# Mutating a minibinder against cytochrome b-c1 complex subunit 7

## The starting design and how it sits

The starting design is a helical minibinder of 79 residues. Its target is cytochrome b-c1 complex subunit 7 from Neoptera.

Target sequence: MPIMKALASNVAVRRWAYNLSGFNKFGLHHDDVLQENDDVKEALRRLPAHKVDERSFRIIRAMQLSLQKIELPKEQWTKFEEDDRYLKPYLEEVIKEREEKEYWEKNYY

Starting binder sequence: SSLSFLSLSGEMSPDDKEFAEKLEKNPDEFVKELEDAGLLDAESPEDFIKAVDKKYKDPKKRKFLKKLMYNLLEYVINN

Folding the sequences together gives this model.
């Protein structure tokens, strides 16, 4: 059993890791900082336009704060309990589709 | 496994393996230890490192906990 998965299942550990990550201090959500591999890029292509616009605003604001070497006021930091995992359902579907395709290609031909 | 993951980083020592095995045996007890020590209250990696160095005198345990922090941060961000 992977120990990281077991530890990350504990809410106190997840909140702690979230608060140490630093992206919340710039008003970003978890899904704003995902590494853009092929699956994430495809999930982003599926994202509704208004979510894309909101994401773009948060990223631009975070870039401006980072260049100025300042954080948002603490009351404006993204809170763990209010983090919007907006990309997660799209990403899960993209991964499921890719794994299904790979399974059929490997086992059918 | 997490041990396999630490091994891939190329930095796992025999002492890291011992601490990791104890952690795998009872993860909830380990988390409670960190909570009771106030280590989960840190708001930056630097604050966590300071708290670890203050709480624990064993350099092998200090090193393990710092590695664990970075691995958990990476895991949570990517999942």
């Amino acid at each position: 059993m992977p120990i990281m998965k077991a530890l990350a299942s504990n809410v106190a550990v997840r909140r702690w890791a979230y608060n140490l990550s630093g992206f919340n201090k710039f008003g970003l959500h978890h899904d704003d900082v995902l590494q853009e591999n092929d699956d994430v890029k495809e999930a982003l292509r599926r994202l509704p336009a208004h979510k894309v616009d909101e994401r773009s605003f948060r990223i631009i604001r975070a870039m401006q704060l980072s260049l100025q070497k300042i954080e948002l006021p603490k009351e404006q930091w993204t809170k763990f309990e209010e983090d919007d995992r907006y990309l997660k359902p799209y990403l899960e579907e993209v991964i499921k589709e890719r794994e299904e395709k790979e399974y059929w290609e490997k086992n059918y031909y | 496994s997490s041990l396999s993951f630490l091994s891939l980083s190329g930095e796992m020592s025999p002492d890291d393996k011992e601490f990791a095995e104890k952690l795998e045996k009872n993860p909830d007890e380990f988390v409670k230890e960190l909570e009771d020590a106030g280590l989960l209250d840190a708001e930056s990696p630097e604050d966590f490192i300071k708290a670890v160095d203050k709480k624990y005198k064993d350099p092998k345990k200090r090193k393990f906990l710092k590695k664990l922090m970075y691995n958990l941060l990476e895991y949570v961000i990517n999942n």

Every structure and binding outcome here is a computed prediction, with nothing measured in an assay.

The binder's fifth helix lies against a largely hydrophobic helical stretch near the target's N-terminus. From it, Leu68, Met69, Leu72, Leu73, Tyr75, Val76 and Ile77 cover target residues including Met4, Leu7, Trp16, Ala17 and Leu20. Binder Leu23, Glu24 and Pro27 gather around target Ile3, while binder Leu40 and Phe48 meet target Trp16. Polar contacts reach target Lys25, His30, Lys74 and Arg85.

Each step mutates the current lead, meaning the best binder so far, and is judged against it.

## Step 1: E24I

When you put E24I into the binder, predicted affinity for the target holds. Glu24, in the second helix, rests against target Ile3, and isoleucine does the same. A more hydrophobic side chain seems to add little here, and the starting design remains the current lead.

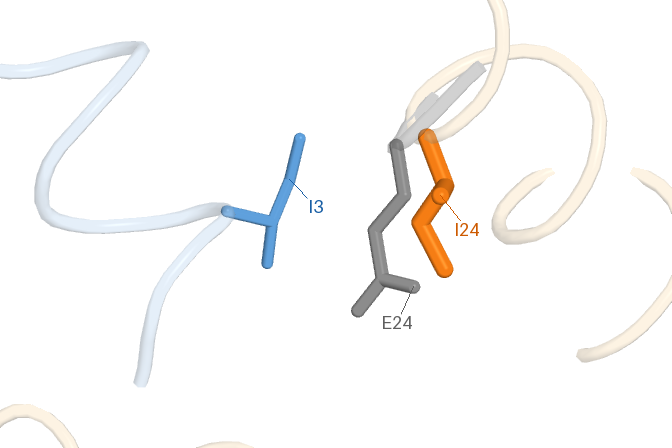
E24I beside target Ile3, with the old side chain in gray, the new one in orange and the target in blue. In every panel, a dashed line is a polar contact in that particular model; the text goes by what most predictions agree on, which may be fewer bonds.

## Step 2: M69F

What M69F produces is essentially unaltered predicted binding. Like methionine, phenylalanine reaches from the fifth helix to target Trp16 and Leu20. The binder gains backbone hydrogen bonds to that tryptophan, but its Leu72 loses target Leu7 and Val13. These shifts may cancel, and Met69 stays.

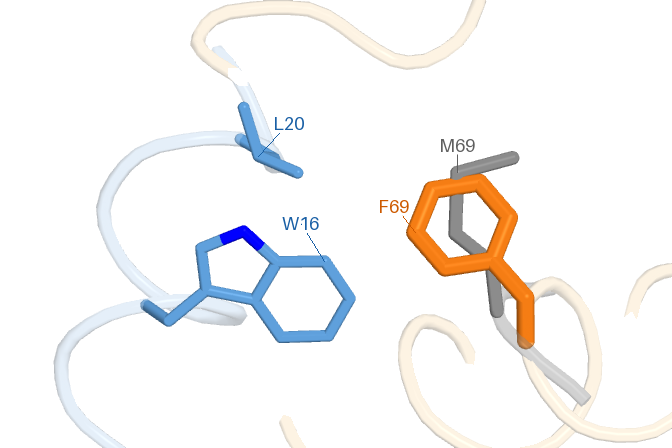
M69F with target Trp16 and Leu20.

## Step 3: I77L

I77L leaves the binder's modelled hold on the target tighter. At the end of the fifth helix, the side chain moves from target Ser21 to Phe23. Its backbone hydrogen bond to target His30 survives, although binder Val76 loses its own. An aromatic ring is plausibly a better partner for a hydrocarbon side chain than a small polar serine. I77L is carried forward.

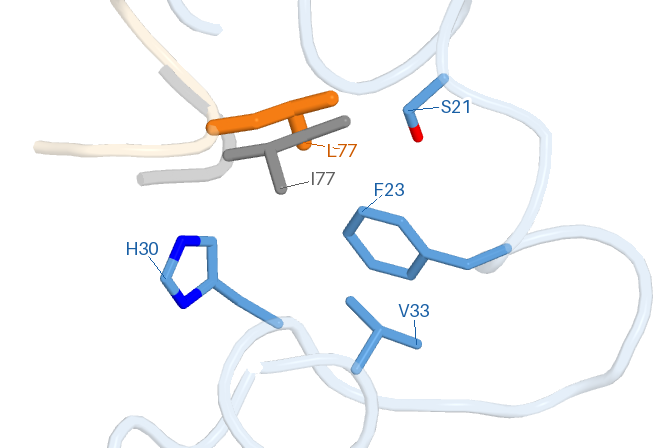
I77L among target Ser21, Phe23, His30 and Val33.

## Step 4: L40M

With L40M, the binder is expected to bind much as before. This loop residue keeps target Trp16 and, as a longer methionine, also reaches target Val13, while binder Phe5 picks up target Ile3. The extra contacts bring no clear benefit, so Leu40 stays.

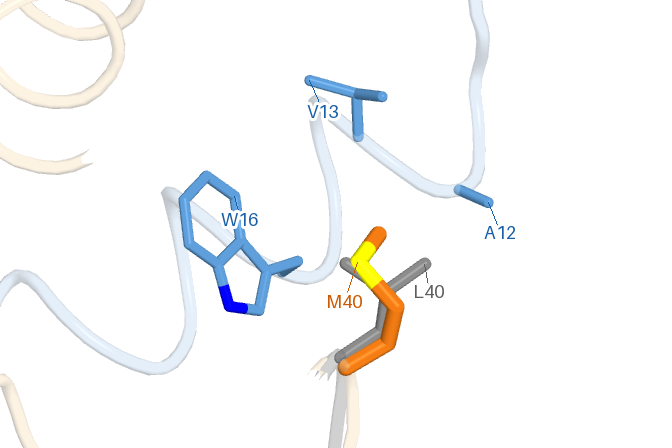
L40M near target Ala12, Val13 and Trp16.

## Step 5: E43V

If E43V goes ahead, the current lead is predicted to remain the better binder. Glu43, in a loop, makes a salt bridge with target Lys74 and a backbone hydrogen bond to target Lys25. Valine keeps the backbone bond but has no charge to offer. The missing salt bridge is the likely cost, and the mutation is dropped.

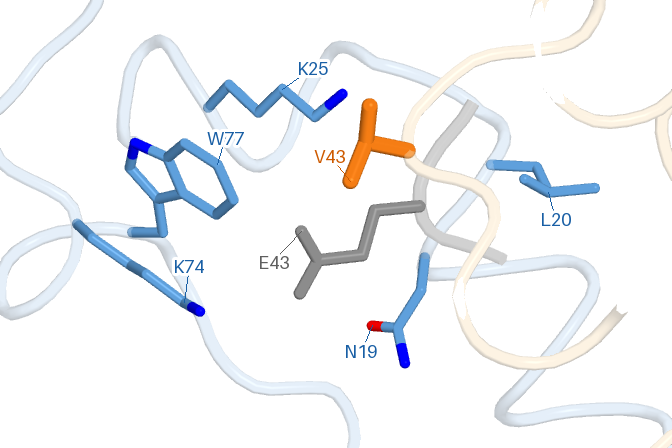
E43V with target Asn19, Lys25, Lys74 and Trp77.

## Step 6: A42M+E43I+P45Y+Y75G

When you put A42M+E43I+P45Y+Y75G into the binder, predicted affinity falls sharply. Ile43 trades the salt bridge for contact with target Trp77. Tyr45, in the fourth helix, only grazes target Leu20, against which proline sits snugly, and loop position 42 stays marginal. Gly75 gives up tyrosine's contacts with target Met4, Lys5 and Ala8, and glycine also tends to destabilize helices.

Elsewhere, packing is gained at target Ala8 and Ala12 and reduced at Met4, Val13 and Leu20. No single mutation can be blamed, and none is kept.

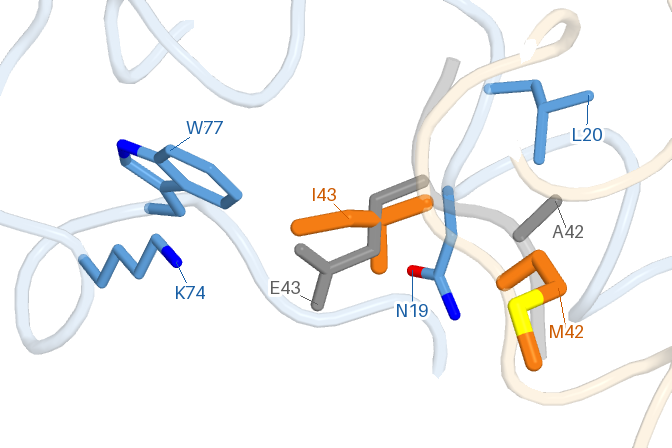
E43I and A42M with target Asn19, Leu20, Lys74 and Trp77.

## Step 7: V76A

V76A produces about the same computed binding. Val76, in the fifth helix, leans on target Ala17, whereas alanine only brushes that residue and target Arg14. Valine's contact therefore seems to contribute little. The current lead is unchanged.

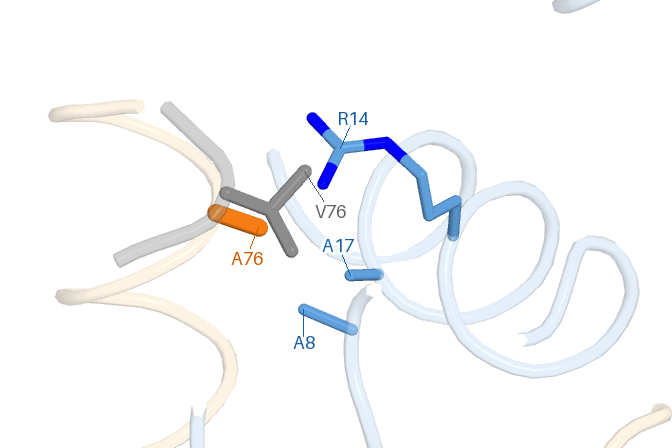
V76A near target Ala8, Arg14 and Ala17.

## Step 8: A20W+E43F+S44Q+L77N

A20W+E43F+S44Q+L77N leaves the predicted hold looser than that of the current lead. Trp20, in the binder's second helix, gains target Ile3 and Met4. Phe43 lies against target Asn19, Lys74 and Trp77 but cannot form the salt bridge, and Gln44 is as peripheral as serine. Asn77 loses target Phe23 and His30, and binder Pro45 slips off target Leu20. The losses apparently outweigh the new aromatic packing, and the set is discarded.

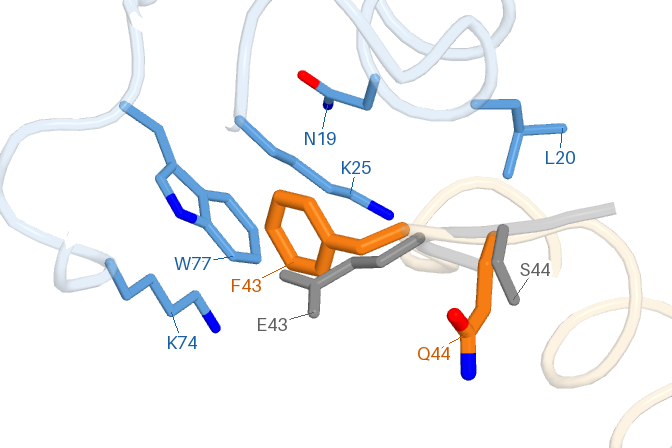
E43F and S44Q with target Asn19, Leu20, Lys25, Lys74 and Trp77.

## Step 9: L6A+P27E+E43N+Y75W

With L6A+P27E+E43N+Y75W, the binder is predicted to bind less avidly. Ala6, in the first helix, loses target Met4, and position 27 stays at the fringe. Neutral Asn43 lacks the salt bridge. Trp75, though larger than tyrosine, keeps only target Ala8.

New backbone hydrogen bonds to target His30 and Arg85 do not rescue the set, which is dropped. Losing Glu43 is a plausible contributor, given step 5.

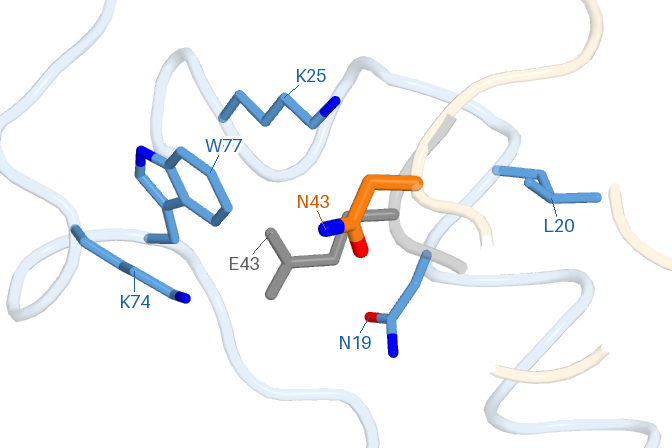
E43N with target Asn19, Lys25, Lys74 and Trp77.

## Step 10: N79Y

If N79Y goes ahead, the current lead is expected to be the stronger binder. Asn79, the binder's last residue, only skims target Arg14, and tyrosine finds no stable partner. So small a contact change does not explain the decline. Asn79 stays.

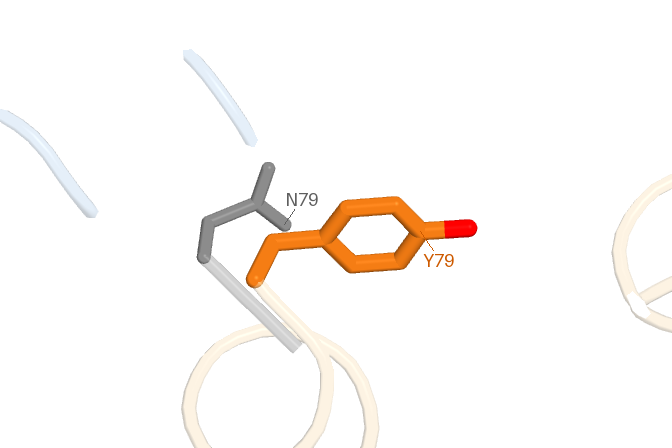
N79Y, with no target residue close enough to draw.

## Step 11: L6D+F30V+S44T+L77Y

When you introduce L6D+F30V+S44T+L77Y, modelled affinity holds. Asp6 loses target Met4, Val30 loses a faint touch on target Leu7, and Thr44 remains peripheral. Tyr77 leaves target Phe23, but lies against target His30, keeps the backbone bond to it and hydrogen-bonds to the backbone of target Val33. Binder Phe5 and Asn79 also gain contacts. Gains may offset losses, and the current lead stands.

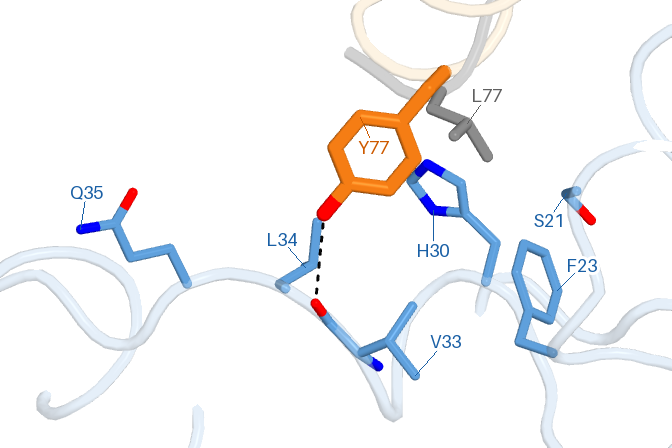
L77Y with target Phe23, His30, Val33, Leu34 and Gln35.

## Step 12: L6F+E24K+A42L+L68I

What L6F+E24K+A42L+L68I produces is much the same predicted binding. Phe6 loses target Met4, Leu42 and Ile68 touch the target as lightly as their predecessors, and binder Phe30 settles against target Leu7. Lys24 still meets target Ile3, suggesting that charge matters little to this contact. None of these mutations is kept.

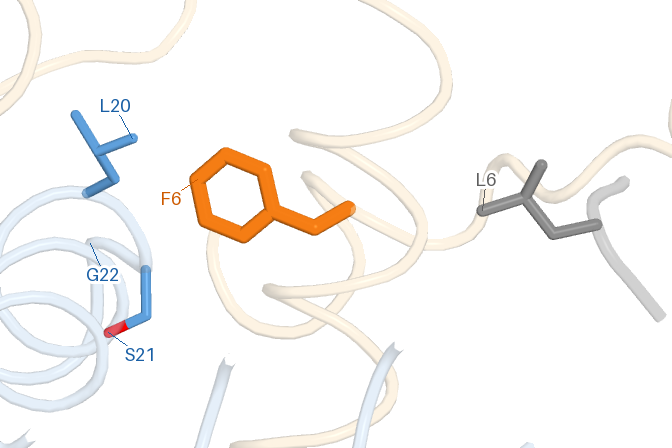
L6F, with the old binder laid onto the new pose, near target Leu20, Ser21 and Gly22.

## Step 13: E24D

E24D leaves the computed hold about as it was. The shorter aspartate hardly reaches target Ile3, yet little seems lost. Together with the isoleucine and lysine variants, this suggests that binder position 24 is permissive. Glu24 stays.

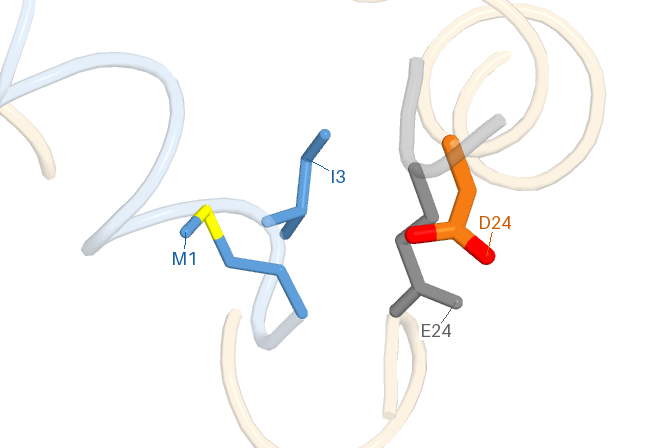
E24D beside target Met1 and Ile3.

## Step 14: L73V

With L73V, the binder is predicted to bind the target more avidly. Leu73, in the fifth helix, contacts target Ala17 and Leu20, and valine keeps both while adding target Ser21. A smaller side chain gaining a neighbor suggests that its compact shape lets the helices nest more closely. L73V joins I77L in the current lead.

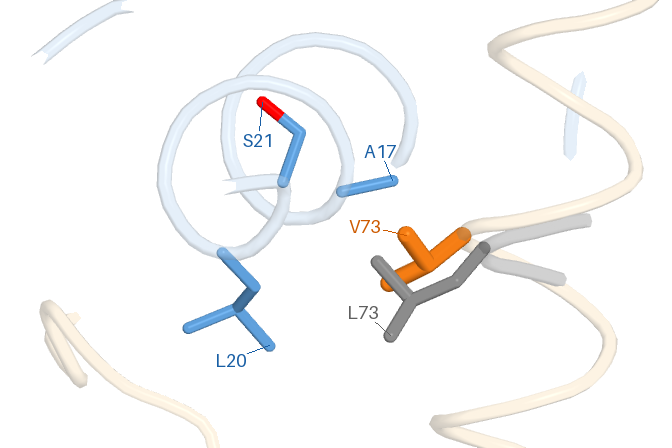
L73V against target Ala17, Leu20 and Ser21.

## Step 15: P27E

If P27E goes ahead, the current lead is roughly matched in predicted binding. In that design, third-helix Pro27 only grazes target Leu7, and glutamate similarly grazes target Ile3 and Ala6. Backbone hydrogen bonds appear from binder Val76 to target His30 and from binder Asn79 to target Arg14, without evident benefit. Pro27 stays.

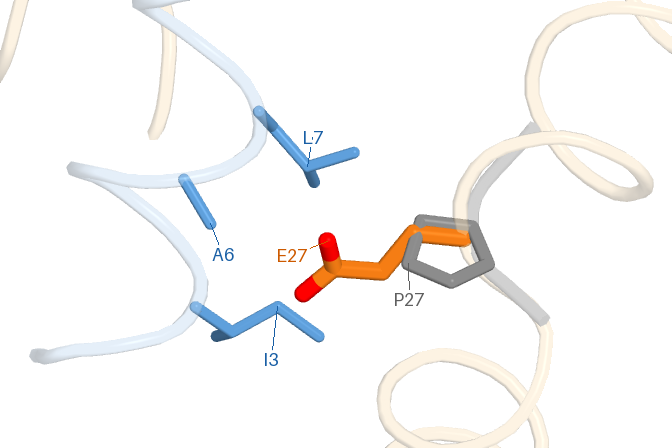
P27E near target Ile3, Ala6 and Leu7.

## Step 16: L3N

When you put L3N into the binder, expected affinity holds. Neither leucine nor asparagine at this first-helix position makes lasting contact with the target, which probably explains the indifference. The mutation is not kept.

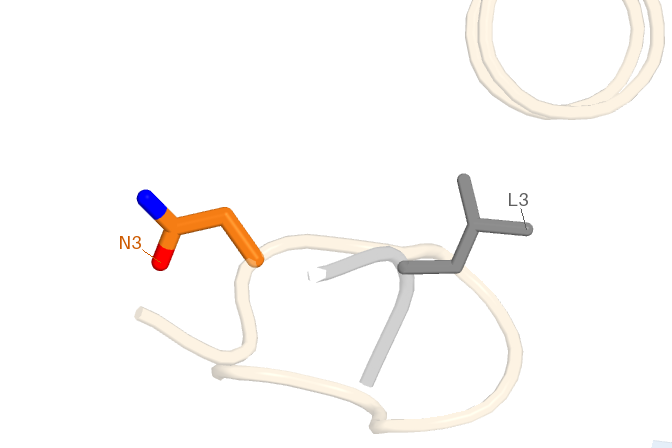
L3N, with the old binder laid onto the new pose and no target residue near enough to draw.

## Step 17: F5Q+P14K+L72V+V76Y

What F5Q+P14K+L72V+V76Y produces is tighter predicted binding. Binder positions 5 and 14 have no stable target contact before or after. Val72 keeps target Met4 and Trp16 but gives up Leu7 and Val13. Where Val76 meets target Arg14 and Ala17, Tyr76 spreads across target Ala17, Tyr18, Phe23 and His30, with a backbone hydrogen bond to the histidine.

Binder Asn79 gains a backbone hydrogen bond to target Arg85, while those to target Trp16 and Lys25 disappear, as does a contact between binder Leu77 and target Ser21. Fitting tyrosine among the target's aromatic rings is an attractive explanation, but no variant isolates it. All four mutations are carried forward.

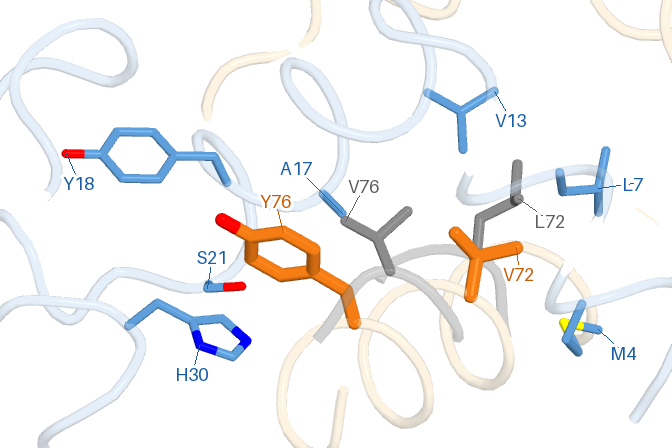
L72V and V76Y with target Met4, Leu7, Val13, Ala17, Tyr18 and His30.

## The final design: F5Q+P14K+L72V+L73V+V76Y+I77L

The design from step 17 is the best overall, and is predicted to bind far better than the starting design, with a confidently modelled interface.

Final binder sequence: SSLSQLSLSGEMSKDDKEFAEKLEKNPDEFVKELEDAGLLDAESPEDFIKAVDKKYKDPKKRKFLKKLMYNVVEYYLNN

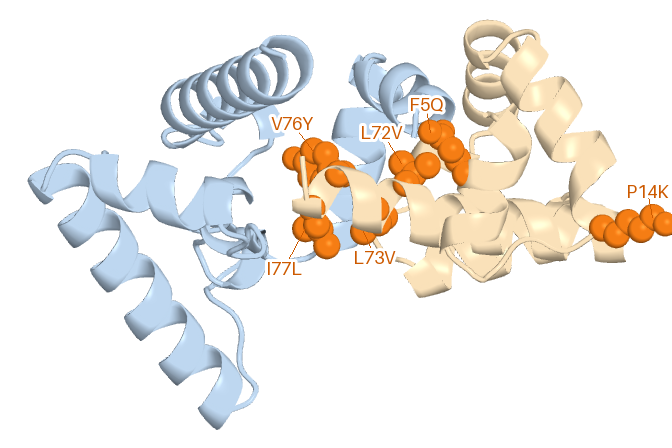
The whole final complex, with the target in pale blue, the binder in pale orange and side chains that differ from the start as orange spheres.

## What this target wants from a binder

The predictions favor a hydrophobic helix face fitted to the target from Met4 to Phe23. Binder Met69, Val72, Val73, Tyr75, Tyr76 and Leu77 form that face, supported by Leu23 and Pro27 on target Ile3, Val31 on target Val13, Leu40 and Phe48 on target Trp16, and Pro45 on target Leu20.

The clearest preferences, each shown by a single mutation, are compact valine over leucine at binder position 73 and leucine over isoleucine at 77. Tyrosine at 76 and valine at 72 are favored only as part of a group.

The predictions also favor keeping glutamate at binder position 43. Every variant replacing it fares worse, whether the substitute is aliphatic, aromatic or polar. This points to its charge, although the salt bridge to target Lys74 is not among the final design's steady contacts.

Tyrosine at binder position 79 is disfavored. Glycine or tryptophan at 75, tyrosine at 45 and asparagine at 77 deserve caution because they shed contacts, though each appears only alongside a Glu43 replacement. The substitutions tried singly at 3, 24, 27, 40 and 69 make little difference, and adding hydrophobic bulk or extra contacts does not by itself raise predicted affinity.